# Fitting a helical minibinder to a DUF3990 domain-containing protein

This site on a DUF3990 domain-containing protein from Eubacteriales is rich in arginine and lysine. Their charged tips are costly to pull out of water, yet their long stems offer surface to pack against, and a binder must cope with both.

Target sequence: MKNLYHGTIYLFDEINVSEGRGYKDFGKGFYATAIPAHAERIAIRNKHIAERKREHMIKTQHIKLNPIIAYRYNLIFNEQIDGLSVKVFDKADSEWLRFIVSNRKVKTSAHEFDIVIGPTADAETTAIINDYYDELEAQNYSEEICQKVISELKPENLPKQYFFRTEKAIKTLSFDTIKRQVIG

Starting 70-residue binder: NQRLLDQYYDLAEAFFKAIKGTDQFEFLQEFRQSASAFESFIEEGKIEDAQEVLEELEDIYFEFKEEFLN

Structure prediction before any mutation:
């Protein structure tokens, strides 16, 4: 059993694969972290972005909306994952880089793993990778260009996330005694 | 900041060119809302928030392309 956390602005009572847009590092699904502060930062960032986006709508439509609230959900991961396909990236290396780029280009997932565990790109890392997309494509993701891109990243600082793609994977998760907490 | 702005302008040009003449009003509205948020964060120097919104803008464009251009 391992404690995991999920930061969001949405209320839910059942753990489900994400209904989000996709195009993410490990694909479309449910993301969690072992670091409470990481989940809280994600929730607060999502709150700030949502507030900014609706300021545009408020100004153009002259409406008042309820406050957006940031939550941290508290989860328990059953680590008895026999019968599931799991991919683990110990570090942000060339294999990892090719993997996240391929998943960011598709709505769902460019892989068939039930669970993926590894570092996820932060905003600065994403900007660097985006800056290199044309060169990566031109060199067909060769080890040389991948290593060049990685040398510009600070991969030791990237937070690890647990990604759950399938309903089988979701069944390894349950809520802790205190399901969720208001962060802001 | 110039790196983010260059990426944003390229993306916005591509999106508006692709959606021109279509009736995909919901994609256009969603893109415009996020674009306004991006520009606001840039003006305030909130670079991490701006980058996150730029990723959302990219996702909107990729979904539009996947559904309506291929």
């Amino acid at each position: 059993m391992k404690n995991l956390y999920h930061g969001t602005i949405y209320l839910f009572d059942e753990i489900n694969v994400s209904e989000g847009r996709g195009y993410k590092d490990f694909g479309k699904g449910f993301y969690a972290t072992a670091i409470p502060a990481h989940a809280e930062r994600i929730a607060i960032r999502n709150k700030h972005i949502a507030e900014r986006k609706r300021e545009h709508m408020i100004k153009t439509q002259h409406i008042k909306l309820n406050p957006i609230i940031a939550y941290r959900y508290n989860l328990i991961f059953n680590e008895q994952i026999d019968g599931l396909s799991v991919k683990v990236f110990d570090k942000a290396d060339s294999e990892w880089l090719r993997f996240i780029v391929s998943n960011r280009k598709v709505k769902t997932s460019a892989h068939e793993f039930d669970i993926v565990i590894g570092p996820t790109a932060d905003a600065e890392t994403t900007a660097i990778i985006n800056d290199y997309y044309d060169e990566l494509e031109a060199q067909n993701y060769s080890e040389e260009i991948c290593q060049k891109v990685i040398s510009e990243l600070k991969p030791e600082n990237l937070p690890k996330q647990y990604f759950f793609r399938t309903e089988k994977a979701i069944k390894t998760l349950s809520f802790d005694t205190i399901k969720r907490q208001v962060i802001g | 900041n110039q790196r983010l702005l260059d990426q944003y302008y390229d993306l916005a040009e591509a999106f508006f060119k692709a959606i021109k003449g279509t009736d995909q009003f919901e994609f256009l509205q969603e893109f415009r809302q996020s674009a306004s948020a991006f520009e606001s964060f840039i003006e305030e120097g909130k670079i991490e928030d701006a980058q996150e919104v730029l990723e959302e803008l990219e996702d909107i464009y990729f979904e539009f392309k996947e559904e309506f251009l291929n």

All structures and binding effects here are computed rather than measured, and may be mistaken. Each mutant carries substitutions in the binder and is compared with the template, the best design so far.

## p.Ala37Glu and p.Glu52Met

Ala37 in helix 2 rests against target Arg52 and Lys53. Glu52 in helix 3 touches target Ile49 and forms a salt bridge with target Arg45.

The mutant ranks far worse and has no reliable pose. Losing the salt bridge or crowding a charge into position 37 could be responsible.

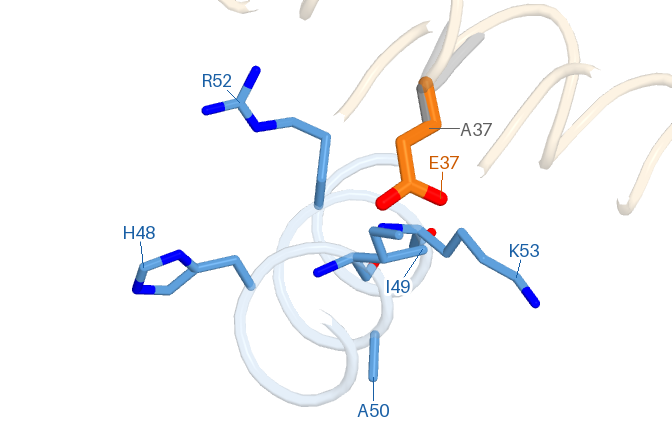
p.Ala37Glu overlaid on the template's pose near target Arg52 and Lys53, with the old side chain gray, the new one orange and target residues blue. Each close-up shows one of several predicted models, with close polar atoms joined by dashes; the discussion ignores those that don't recur across predictions.

## p.Gln33Glu, p.Asp59Tyr and p.Ile60Lys

Gln33 in helix 2 touches target His56. In helix 3, Asp59 contacts target Arg21 and Tyr23 and pairs with target Lys24, while Ile60 meets target Arg21.

Predicted binding is about unchanged, and the template stays. Tyr59 lies along target residues Arg21 to Tyr23, but Glu33 only grazes the target and Lys60 makes no lasting contact. New contacts, including a salt bridge from binder Arg3 to target Glu152, may offset lost ones.

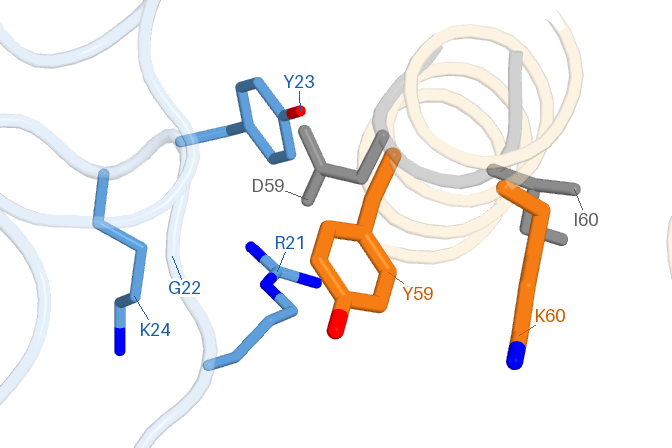
p.Asp59Tyr and p.Ile60Lys beside target Arg21, Tyr23 and Lys24.

## p.Ser36Lys, p.Asp49Glu and p.Asp59Gly

Ser36 in helix 2 brushes target His56, and Asp49 in helix 3 scarcely reaches target Arg45 and Ile49. Asp59 pairs with target Lys24.

A large predicted gain makes this the template. Glu49, one methylene longer, packs against target Arg45 and Ile49 and hydrogen-bonds to target His48. Lys36 and Gly59 make little contact, so the added reach is a plausible cause, though it is not isolated.

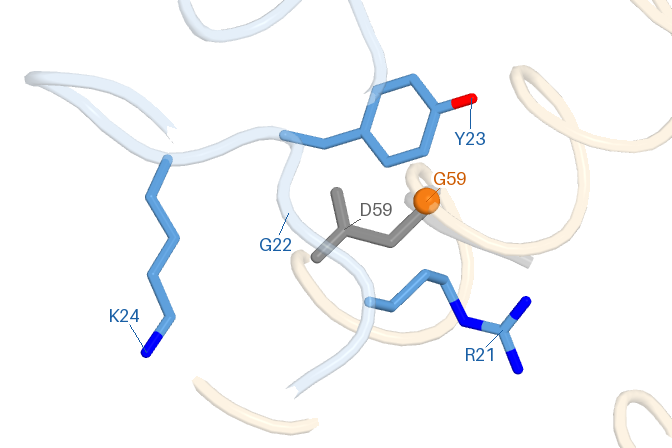
p.Asp59Gly beside target Arg21, Tyr23 and Lys24.

## p.Phe41Trp and p.Glu63Tyr

Phe41 in helix 2 sits against target Ile49 and Arg52. Glu63 in helix 3 forms salt bridges with target Arg21 and Lys107 and contacts target Tyr23.

Predicted binding is sharply reduced, and no dependable complex emerges. Tyrosine lacks the charge for those bridges, and tryptophan may be too bulky.

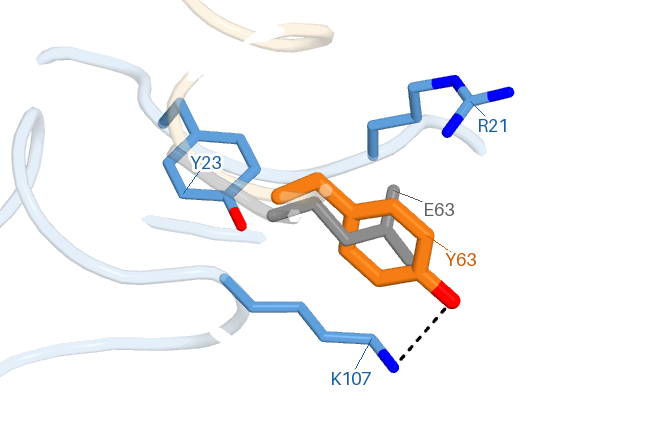
p.Glu63Tyr among target Arg21, Tyr23 and Lys107.

## p.Glu52Lys and p.Glu63Asn

Both glutamates face positive charges: Glu52 pairs with target Arg45, and Glu63 with target Arg21 and Lys107.

The combination is predicted to weaken binding greatly, leaving the pose uncertain. Reversing one charge and removing the other probably spoils the electrostatic match.

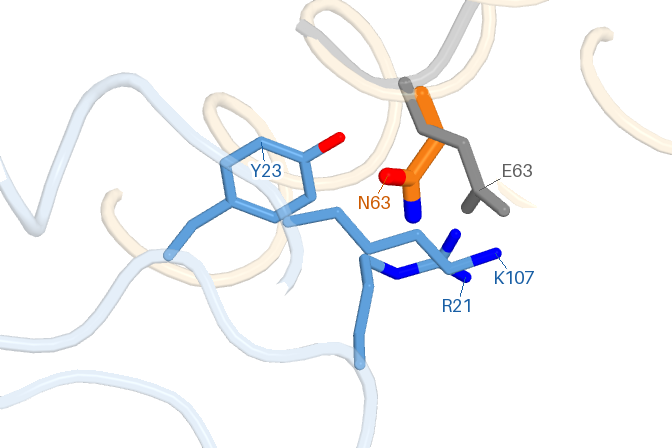
p.Glu63Asn overlaid on the template's pose near target Arg21, Tyr23 and Lys107.

## p.Gln7Asn and p.Ser40Glu

Gln7 in helix 1 hydrogen-bonds to the target's Asn130, Asp131 and Ala127 backbone. Ser40 in helix 2 hydrogen-bonds to target Arg52.

This mutant ranks better and becomes the template. Glu40 forms a salt bridge with target Arg52 and a hydrogen bond with target His56, while Asn7 keeps the bond to target Asp131. The new charge pair is a likely contributor.

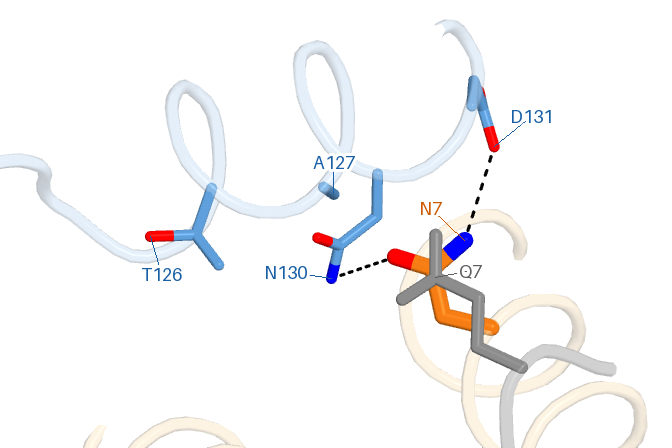
p.Gln7Asn beside target Ala127, Asn130 and Asp131.

## p.Asn7Gln and p.Gly59Asp

Both substitutions restore starting residues. Asn7 touches target Ala127, Asn130 and Asp131, while Gly59 skims target Arg21 and Tyr23.

The result is a predicted loss, even though Gln7 regains its backbone hydrogen bond and Asp59 pairs with target Arg21. Other contacts come and go, offering no clear explanation. An added salt bridge evidently need not improve a design.

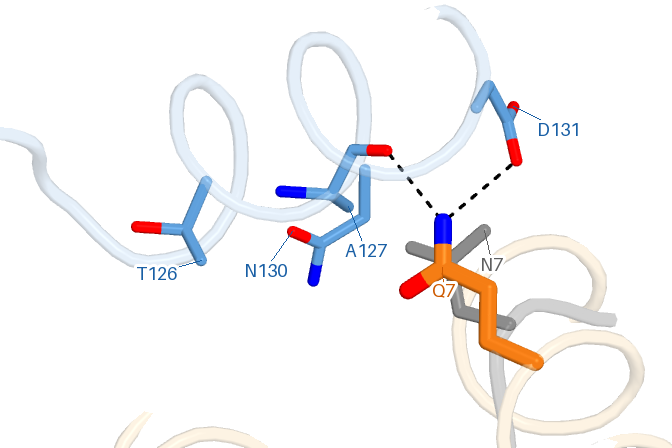
p.Asn7Gln beside target Ala127, Asn130 and Asp131.

## p.Asn7Ser, p.Ala37Met, p.Glu49Arg and p.Glu63Gln

Asn7 bonds to target Asp131, and Ala37 grazes target Arg52 and His56. Glu49 contacts target Arg45, His48 and Ile49, while Glu63 bridges target Arg21 and Lys107.

Predicted binding drops steeply, with no trustworthy pose. Removing two acids and placing arginine near target Arg45 seems the likeliest cause, although any of the four could contribute.

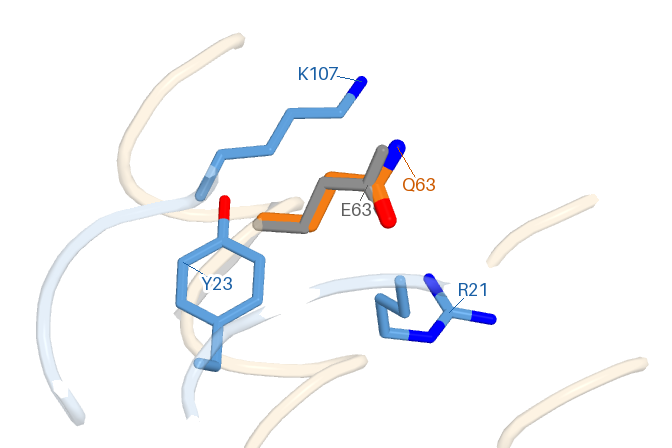
p.Glu63Gln overlaid on the template's pose near target Arg21, Tyr23 and Lys107.

## p.Glu30Ala, p.Ser34Asn and p.Glu63Asp

In helix 2, Glu30 pairs with target Arg21 and Ser34 hydrogen-bonds to target Lys53. Glu63 pairs with target Arg21 and Lys107.

The mutant ranks about level with the template, which is retained. Asp63 preserves both salt bridges, Asn34 keeps the hydrogen bond, and Ala30 loses contact. This suggests that charge matters more than length at position 63, and that Glu30 is dispensable.

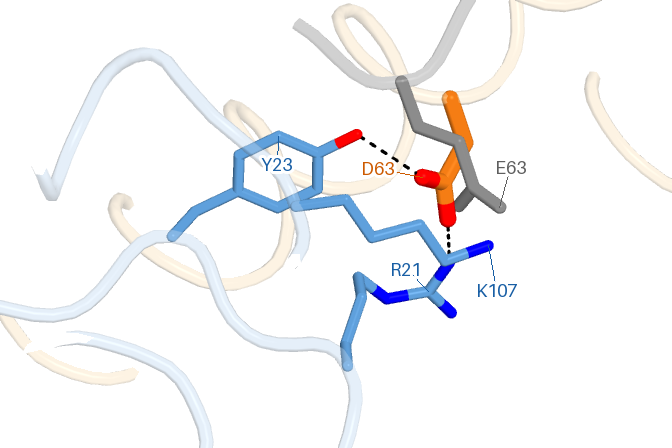
p.Glu63Asp among target Arg21, Tyr23 and Lys107.

## p.Arg3Asn, p.Phe41Tyr and p.Glu48Tyr

Arg3 in helix 1 pairs with target Asp131. Phe41 touches target Ile49 and Arg52, and Glu48 in helix 3 leans on target Arg45.

A large predicted loss follows, and the binder cannot be placed reliably. The lost charge pair, a hydroxyl pushed toward nonpolar surface, or extra bulk at position 48 might each be to blame.

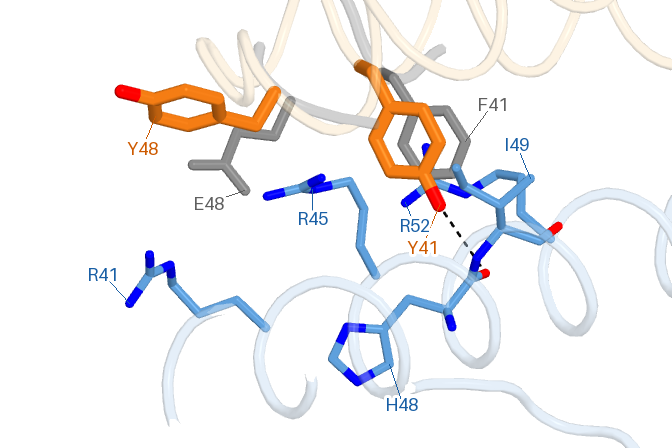
p.Phe41Tyr and p.Glu48Tyr near target Arg45, Ile49 and Arg52.

## p.Ala37Ile and p.Lys46Met

Ala37 only just reaches target Arg52 and His56. Lys46, in a binder loop, holds its positive charge near target Arg52.

Predicted binding is improved, and both substitutions carry forward. Ile37 nestles against target Arg52, Lys53 and His56, and Met46 against target His48. Filling space and relieving repulsion may both help. The earlier mutants with Glu37 or Met37 also lost acids elsewhere, so they did not rule out a larger residue here.

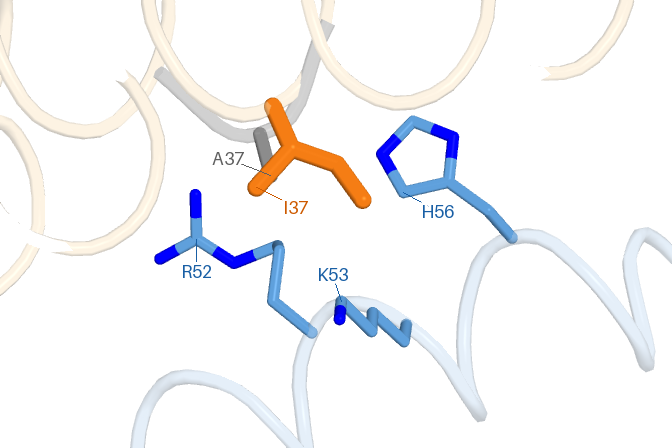
p.Ala37Ile beside target Arg52, Lys53 and His56.

## p.Arg32Val, p.Gln33Phe, p.Glu55Asn and p.Phe62Tyr

Arg32 and Gln33 in helix 2 have no persistent target contact. In helix 3, Glu55 brushes target Thr126, and Phe62 touches target Tyr23 and Lys105.

Together these substitutions are predicted to strengthen binding, giving a new template. Phe33 spreads across target Lys53, His56 and Met57, while contacts at the other three positions are unchanged. The ring's packing is the most visible explanation, though removing two charges could also matter.

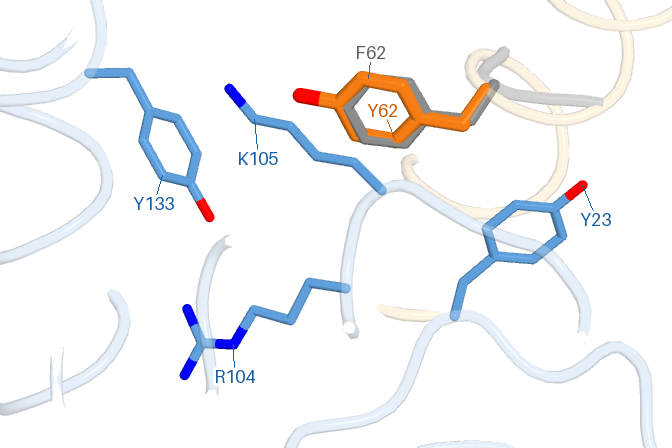
p.Phe62Tyr near target Tyr23 and Lys105.

## p.Gly59Gln and p.Tyr62Leu

Gly59 skims target Arg21 and Tyr23, and Tyr62 lies against target Tyr23 and Lys105.

There is no clear predicted gain or loss, so the template stands. Both new side chains touch target Tyr23, perhaps compensating for the missing ring.

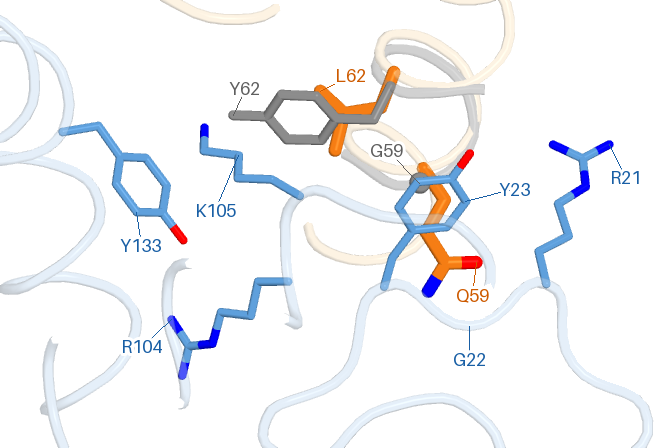
p.Tyr62Leu and p.Gly59Gln near target Arg21, Tyr23 and Lys105.

## p.Arg3His and p.Glu49Asp

Arg3 touches target Ala127 and Ile128 and pairs with target Asp131. Glu49 contacts target Arg45 and Ile49 and hydrogen-bonds to target His48.

This mutant ranks far worse. His3 trades the salt bridge for a hydrogen bond, Asp49 hardly reaches its partners, and binder Met46 and Glu48 lose their packing. That supports a need for length at position 49, although His3 may share responsibility.

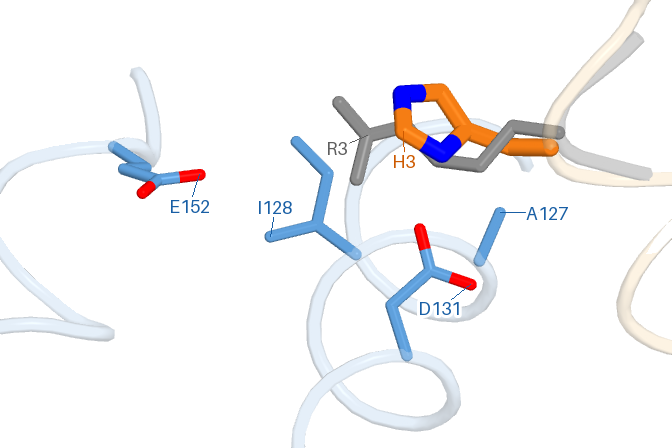
p.Arg3His near target Ala127, Ile128, Asp131 and Glu152.

## p.Phe41Leu, p.Met46Arg, p.Glu49Lys and p.Tyr62Arg

Phe41 meets target Ile49 and Arg52, Met46 and Glu49 both touch target His48, and Tyr62 contacts target Tyr23 and Lys105.

Predicted binding is greatly reduced, without a credible pose. The basic site probably repels the three new positive charges, and leucine may pack less well than phenylalanine.

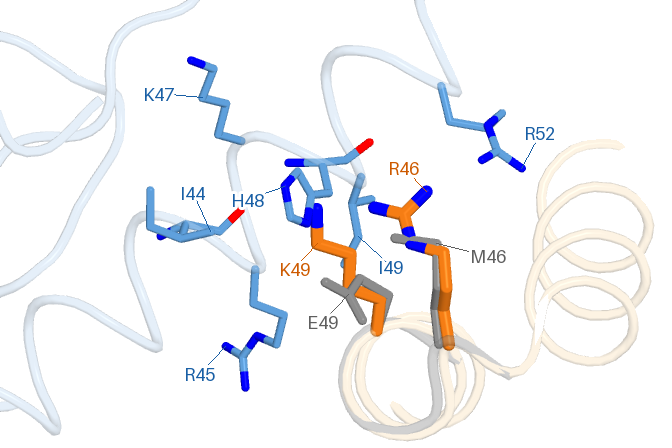
p.Glu49Lys and p.Met46Arg overlaid on the template's pose near target Arg45, His48 and Arg52.

## The resulting design

The best design is the mutant that introduces Phe33, and it ranks far better than the start. It carries p.Gln7Asn, p.Arg32Val, p.Gln33Phe, p.Ser36Lys, p.Ala37Ile, p.Ser40Glu, p.Lys46Met, p.Asp49Glu, p.Glu55Asn, p.Asp59Gly and p.Phe62Tyr.

Final sequence: NQRLLDNYYDLAEAFFKAIKGTDQFEFLQEFVFSAKIFEEFIEEGMIEEAQEVLNELEGIYYEFKEEFLN

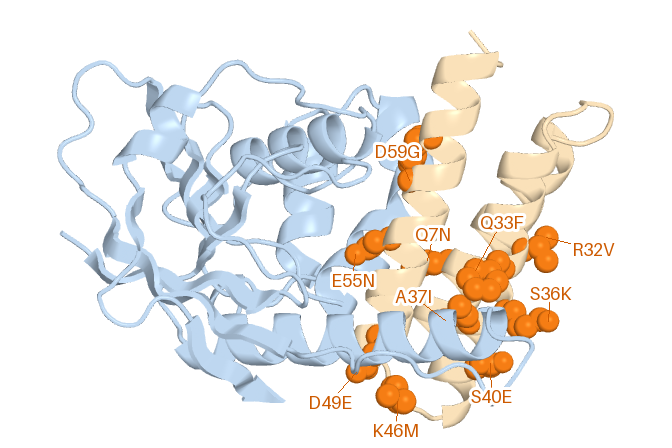
The final complex, with the target pale blue, the binder pale orange and side chains that differ from the start as orange spheres.

## What this target wants

No substitution is tested alone, so preferences at single positions are inferences. The predictions favor acids facing the target's basic residues: binder Glu40 and Glu44 at target Arg52, binder Glu52 at target Arg45, and either acid at binder position 63 between target Arg21 and Lys107. At binder position 49, they favor glutamate's reach over aspartate's.

They also favor nonpolar packing along the target helix from His48 to Met57, supplied by binder Phe33, Ile37, Phe41 and Met46, and retaining binder Arg3 opposite target Asp131. Binder positions 30, 59 and 62 appear more tolerant, although Asp59 is suspect. The predictions argue against positive charge at binder positions 46, 49 and 52, a neutral residue at 63, and replacing Phe41.